The target was a glutaredoxin domain-containing protein from Flavobacteriaceae: MKLTVKTIILNTFFSLIFLFNTSVIEDQNQFKNNNIQDVIIVYGSDTCHYCLDTKTFLNKNNIKYTYYDIDENEKALNEMLNKLREKKISVSDLKIPVIDKNGNIFTNNIKFEDFLNKIKE

The starting binder was a nanobody, numbered sequentially along its chain: QVQLVESGGGLVQAGGSLRLSCAASGRGSIIIAMAWFRRAPGKEREFVAAIIFFDDSTYYTDSVKGRFTISRDHAKNTVSLQMNSLRPEDTAVYYCAADRIRFDDNDEPISWGQGTRVTVSA

All structures and binding effects were predicted by computer, and none was measured.

Under the first substitution, lysine in place of Phe103 in the binder's CDR3 loop, predicted affinity went up. Phenylalanine had rested against target Ser45, Cys48, Asp71 and Ile96. Lysine still touched Cys48 and Ile96, but added a hydrogen bond to target Thr47 and a salt bridge to Asp71, suggesting that this site rewarded a polar tip. Although binder Tyr59 lost contact with target Leu16, the candidate became the current lead.

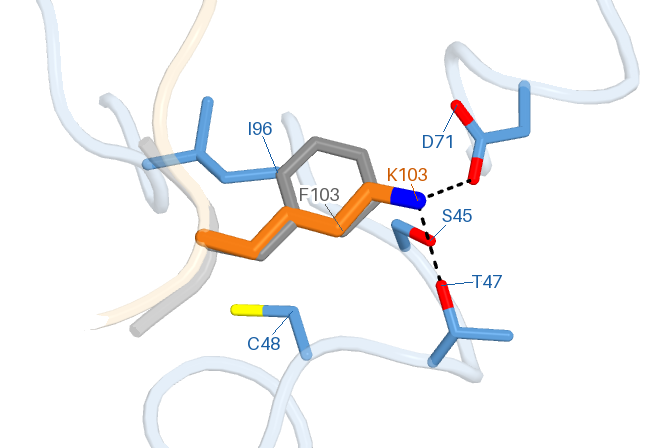
Lysine in place of Phe103, with the old side chain gray, the new one orange, and target Ser45, Thr47, Cys48, Asp71 and Ile96 blue. Each close-up shows one of several predicted models, with close polar atoms joined by dashes; only those that persist from model to model count as bonds in the text.

Isoleucine in place of Phe54 in CDR2, when compared with the current lead, produced about equivalent predicted binding. Both side chains lay against Asn78 and Leu81 on a target helix, with isoleucine touching Asn82 instead of Arg85. One hydrophobic residue apparently stood in for the other, and the lead kept Phe54.

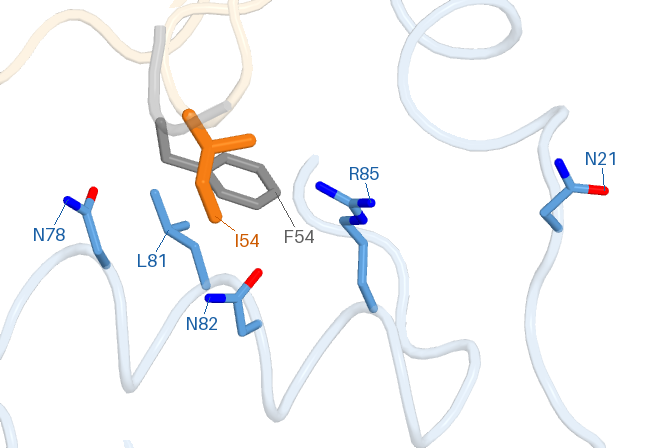
Isoleucine in place of Phe54, with target Asn78, Leu81, Asn82 and Arg85.

Our calculations indicated that leucine in place of Arg100 in CDR3 favored complex formation. Either residue only grazed target Leu94, so direct contacts did not explain the gain. Binder Asp104 newly settled against target His49, which may have reflected an adjustment of the loop. Leu100 was carried forward with Lys103.

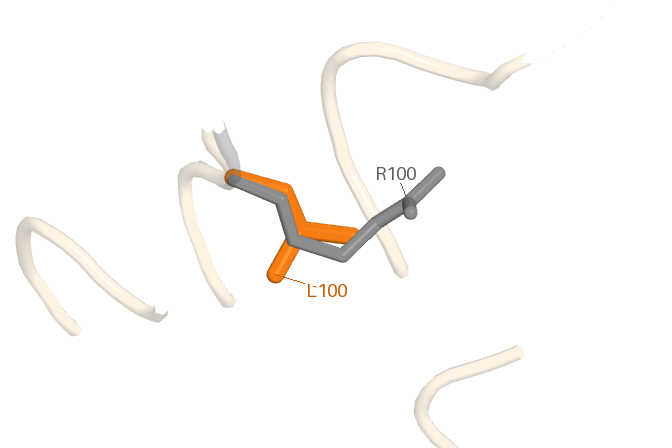
Leucine in place of Arg100, with no target residue near enough to show.

The binder was next altered by valine in place of Ile101 in CDR3. Its modelled grip stayed much as it was. Isoleucine had touched target Leu94 and Ile96, whereas the shorter valine reached only Ile96. Binder Ile32 picked up Leu94, perhaps compensating. The lead was unchanged.

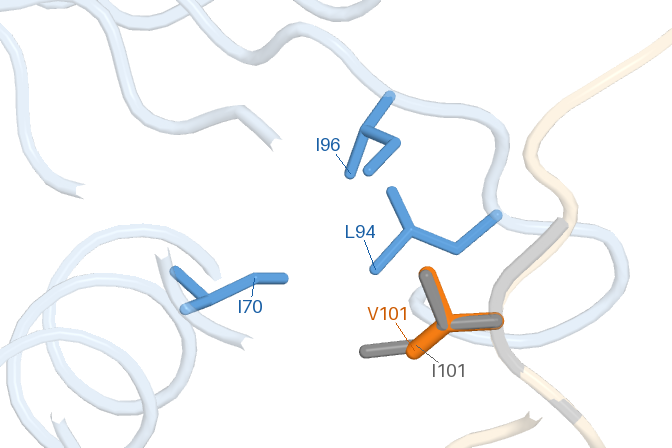
Valine in place of Ile101, with the old binder overlaid on the new pose beside target Ile70, Leu94 and Ile96.

The candidate with histidine in place of Arg102 in CDR3 was predicted to be far less able to bind. Histidine preserved the backbone hydrogen bonds to target Leu94 and Ile96, but offered target Asp93 a hydrogen bond where arginine had made a salt bridge. Binder Asp104 also parted from target His49, and binder Pro109 from Asp93. Losing the charge pair probably unsettled this stretch of the loop, and Arg102 stayed.

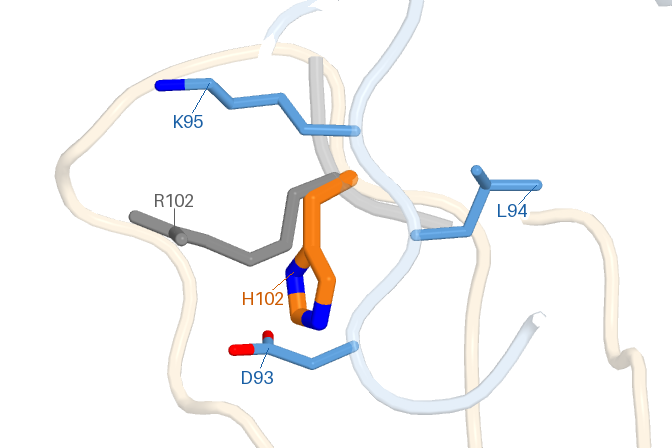
Histidine in place of Arg102, with the old binder overlaid on the new pose beside target Asp93, Leu94 and Lys95.

For leucine in place of Phe54 together with tyrosine in place of Arg102, the call was that predicted binding was sharply down. Leucine touched the same target helix residues as phenylalanine. Tyrosine retained arginine's packing and backbone bonds but lacked the salt bridge to target Asp93, and binder Asp104 and Pro109 again lost their contacts. The resemblance to the histidine candidate pointed to position 102, although this pair alone could not establish the cause. Neither substitution was kept.

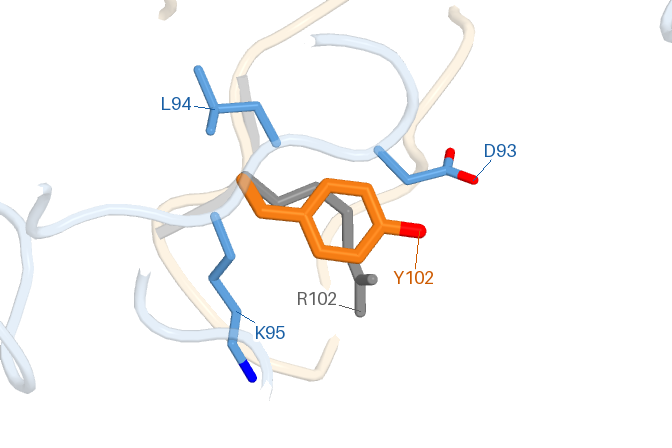
Tyrosine in place of Arg102, with the old binder overlaid on the new pose beside target Asp93, Leu94 and Lys95.

Under tyrosine in place of both Ile52 in CDR2 and Lys103 in CDR3, computed affinity rose. Ile52 had made no lasting contact, whereas Tyr52 reached target Val91. Tyr103 gave up lysine's hydrogen bonds to target Ser45 and Thr47 and exchanged the salt bridge with target Asp71 for a hydrogen bond, while lying against Ser45, Cys48, Asp71 and Ile96. It plausibly combined aromatic packing with a polar tip.

The pose also shifted. Binder Ser57 and Asp99 gained hydrogen bonds to target Arg85 and Ser92, respectively, binder Ile32 replaced Ile101 against target Leu94, and binder Ile30 left Asp71. The credit could not be divided between the tyrosines, and both joined Leu100 in the current lead.

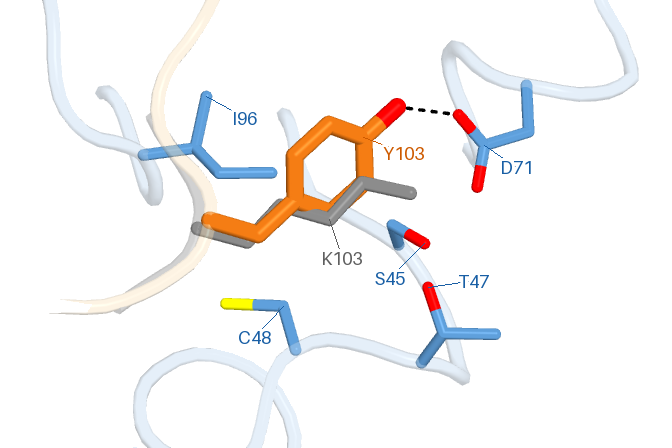
Tyrosine in place of Lys103, with target Ser45, Thr47, Cys48, Asp71 and Ile96.

Leucine in place of Phe54 alone, compared with this lead, produced roughly equivalent predicted binding. It maintained contact with target Asn78, Leu81 and Asn82 but not Arg85, which binder Tyr52 now touched. The hydrogen bonds from binder Ser57 and Asp99 disappeared without evident cost. This tolerance further implicated Tyr102 in the earlier paired loss. The lead retained Phe54.

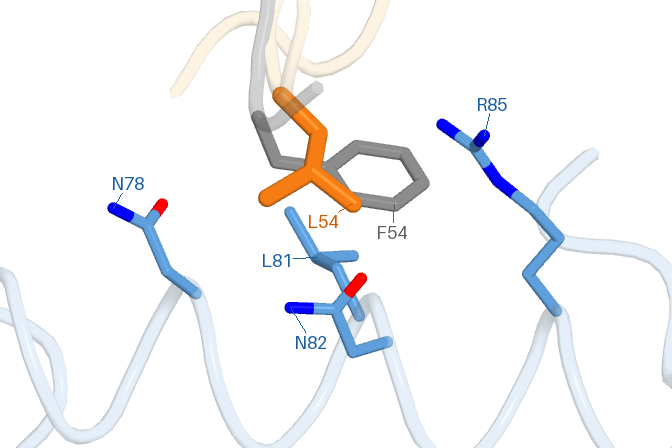
Leucine in place of Phe54, with target Asn78, Leu81, Asn82 and Arg85.

Our calculations indicated that leucine in place of Ile32 in CDR1 disfavored complex formation. Isoleucine had fitted against target Leu81, Val91 and Leu94, but leucine missed Val91. The binder moved, losing the Ser57 and Asp99 hydrogen bonds and the packing of its Arg102 against target Asp93. Because the two side chains are isomers, this hydrophobic patch seemed sensitive to shape. Ile32 remained.

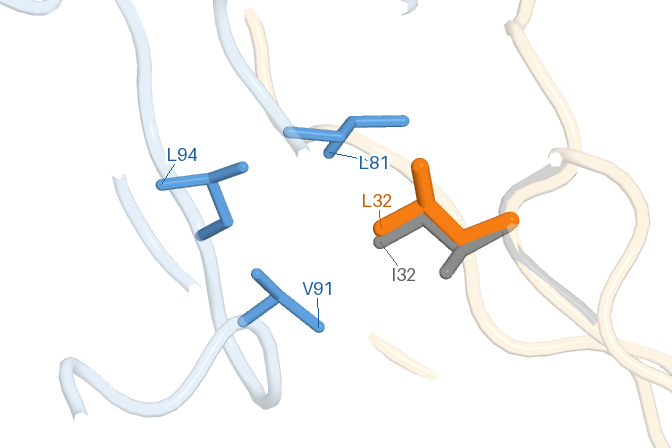
Leucine in place of Ile32, with the old binder overlaid on the new pose beside target Leu81, Val91 and Leu94.

The binder was then altered by serine in place of Tyr52. Its predicted grip was thereby loosened. Serine found no stable partner where the ring had met target Val91. In the shifted pose, binder Ile32 left target Leu94 and the hydrogen bonds from binder Ser57 and Asp99 were lost, though some new packing appeared elsewhere. Since neither isoleucine nor serine had engaged the target here, tyrosine's reach probably mattered, and it was retained.

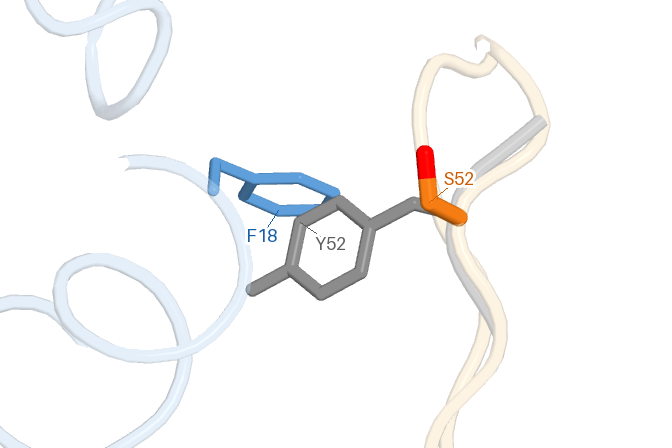
Serine in place of Tyr52, with the old binder overlaid on the new pose and target Phe18 shown.

Proline in place of Arg102 was computed to leave the binder far less able to bind. The position lost all steady contact, including its salt bridge to target Asp93 and its backbone bonds to target Leu94 and Ile96. Proline has neither a charge nor a backbone amide hydrogen, which likely explained the damage. The displaced binder gained salt bridges from its Arg27 to target Asp71 and Glu72, but lost the one from its Asp55 to target Arg85. The candidate was set aside.

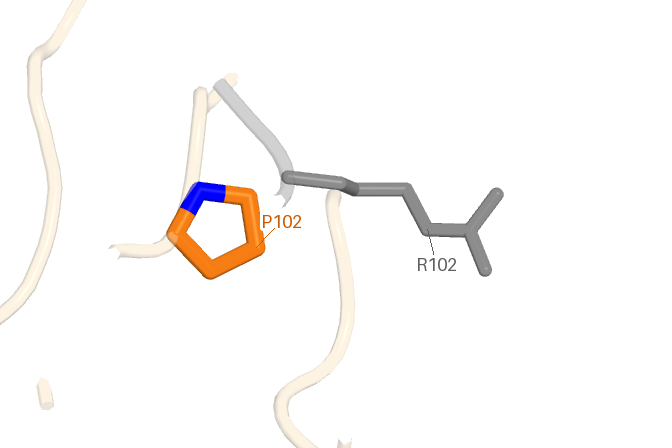
Proline in place of Arg102, with the old binder overlaid on the new pose and no target residue near enough to show.

For leucine in place of Asp99 with tyrosine in place of Pro109, both in CDR3, the prediction was that binding stayed about flat. As the pose shifted, Leu99 traded a hydrogen bond to target Ser92 for packing against target Phe18, Val91 and Ser92. Tyr109 lay against target Asp93, as proline had. The new packing may have offset the lost bond, but the separate effects were unknown. Neither was carried forward.

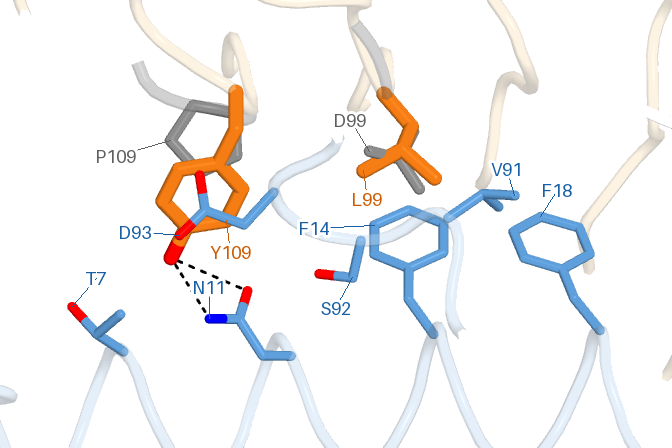
Leucine in place of Asp99 and tyrosine in place of Pro109, with the old binder overlaid on the new pose near target residues including Phe18, Val91, Ser92 and Asp93.

Under leucine in place of Asp104 in CDR3, predicted affinity fell steeply. Aspartate had leaned on target His49 and formed a hydrogen bond with it, which a leucine side chain cannot do. No reliable pose emerged for this candidate, however, so that explanation remained tentative. The lead kept Asp104.

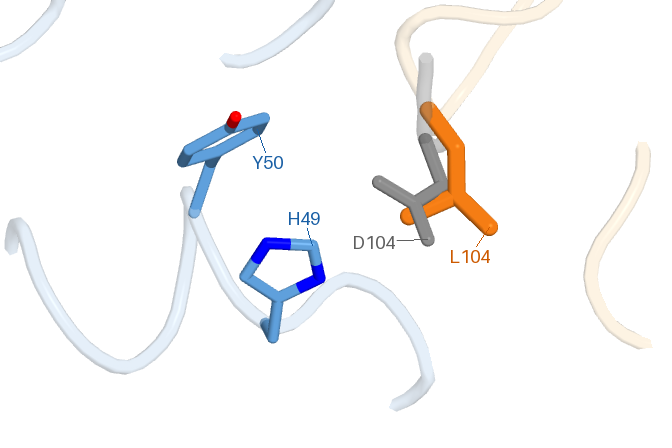
Leucine in place of Asp104, with target His49 and Tyr50.

Threonine in place of Ser57 in CDR2, when compared with the current lead, produced looser modelled binding. Serine had hydrogen-bonded to target Arg85, which threonine scarcely reached. The pose moved, and binder Asp99 lost its bond to target Ser92. Both bonds had vanished harmlessly with Leu54, so the cost may instead have come from accommodating the extra methyl group. Ser57 stayed.

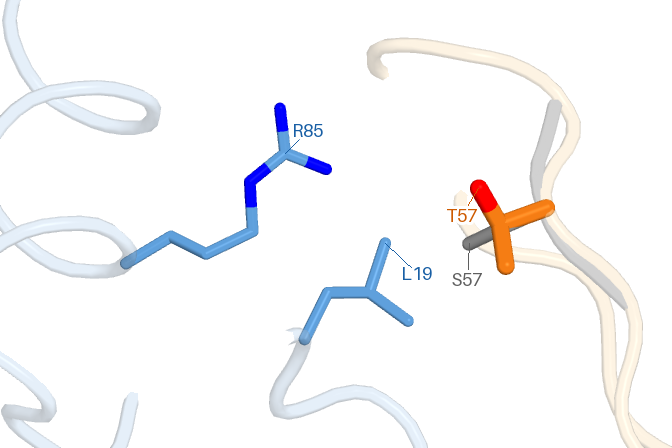
Threonine in place of Ser57, with the old binder overlaid on the new pose beside target Leu19 and Arg85.

Our calculations indicated that tryptophan in place of Asp105 in CDR3 strongly disfavored complex formation. Aspartate had made a hydrogen bond to target Tyr50 and a salt bridge to target Lys95. Tryptophan touched both, along with target Asn108, but formed neither bond, and the shifted pose broke the bond from binder Ser57 to target Arg85. Bulk appeared to be a poor replacement for complementary charge, and the substitution was dropped.

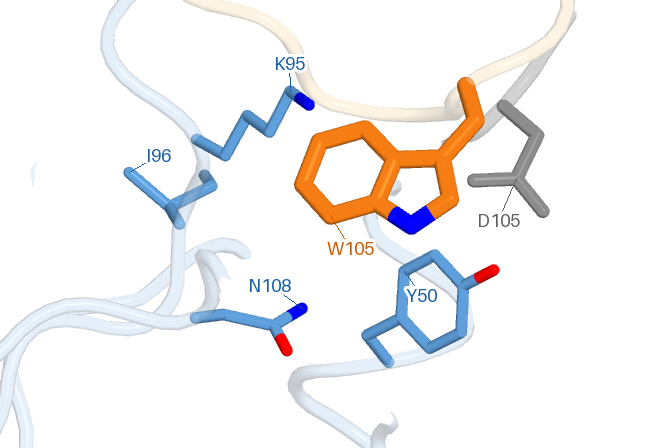
Tryptophan in place of Asp105, with the old binder overlaid on the new pose beside target Tyr50, Lys95, Ile96 and Asn108.

The best design overall carried tyrosine in place of Ile52, leucine in place of Arg100 and tyrosine in place of Phe103. It was predicted to bind far better than the starting nanobody, with a confidently modelled interface.

Its sequence was: QVQLVESGGGLVQAGGSLRLSCAASGRGSIIIAMAWFRRAPGKEREFVAAIYFFDDSTYYTDSVKGRFTISRDHAKNTVSLQMNSLRPEDTAVYYCAADLIRYDDNDEPISWGQGTRVTVSA

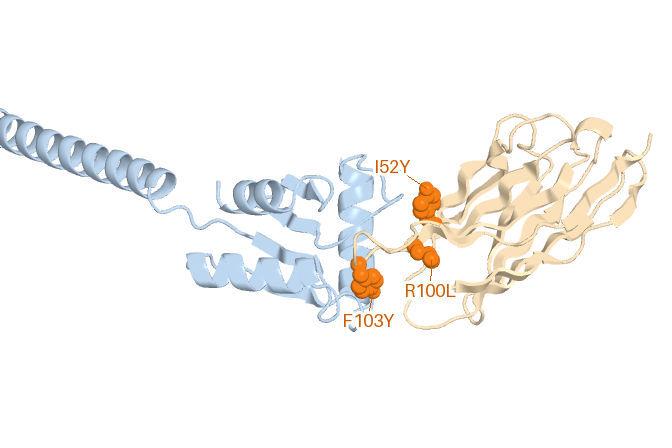
The whole final complex, with the target pale blue, the binder pale orange and the side chains that differ from the start as orange spheres.

The predictions favored a binder whose CDR3 paired with the backbone of target Leu94 and Ile96 and matched the surrounding polar groups: Arg102 for target Asp93, Asp104 for target His49, and Asp105 for target Tyr50 and Lys95. At binder position 103 they favored a side chain that could both pack and bond to target Asp71, and at 100 leucine over arginine, for unclear reasons. Outside CDR3, they preferred isoleucine at 32 against the target's hydrophobic patch, tyrosine at 52 reaching target Val91, and a small serine at 57 beside target Arg85.

Binder positions 54 and 101 tolerated the hydrophobic alternatives tried, whereas even conservative substitutions at 32 and 57 weakened predicted binding, as did shrinking Tyr52. The changes the predictions most disfavored were those that removed the charged side chains at 102, 104 and 105.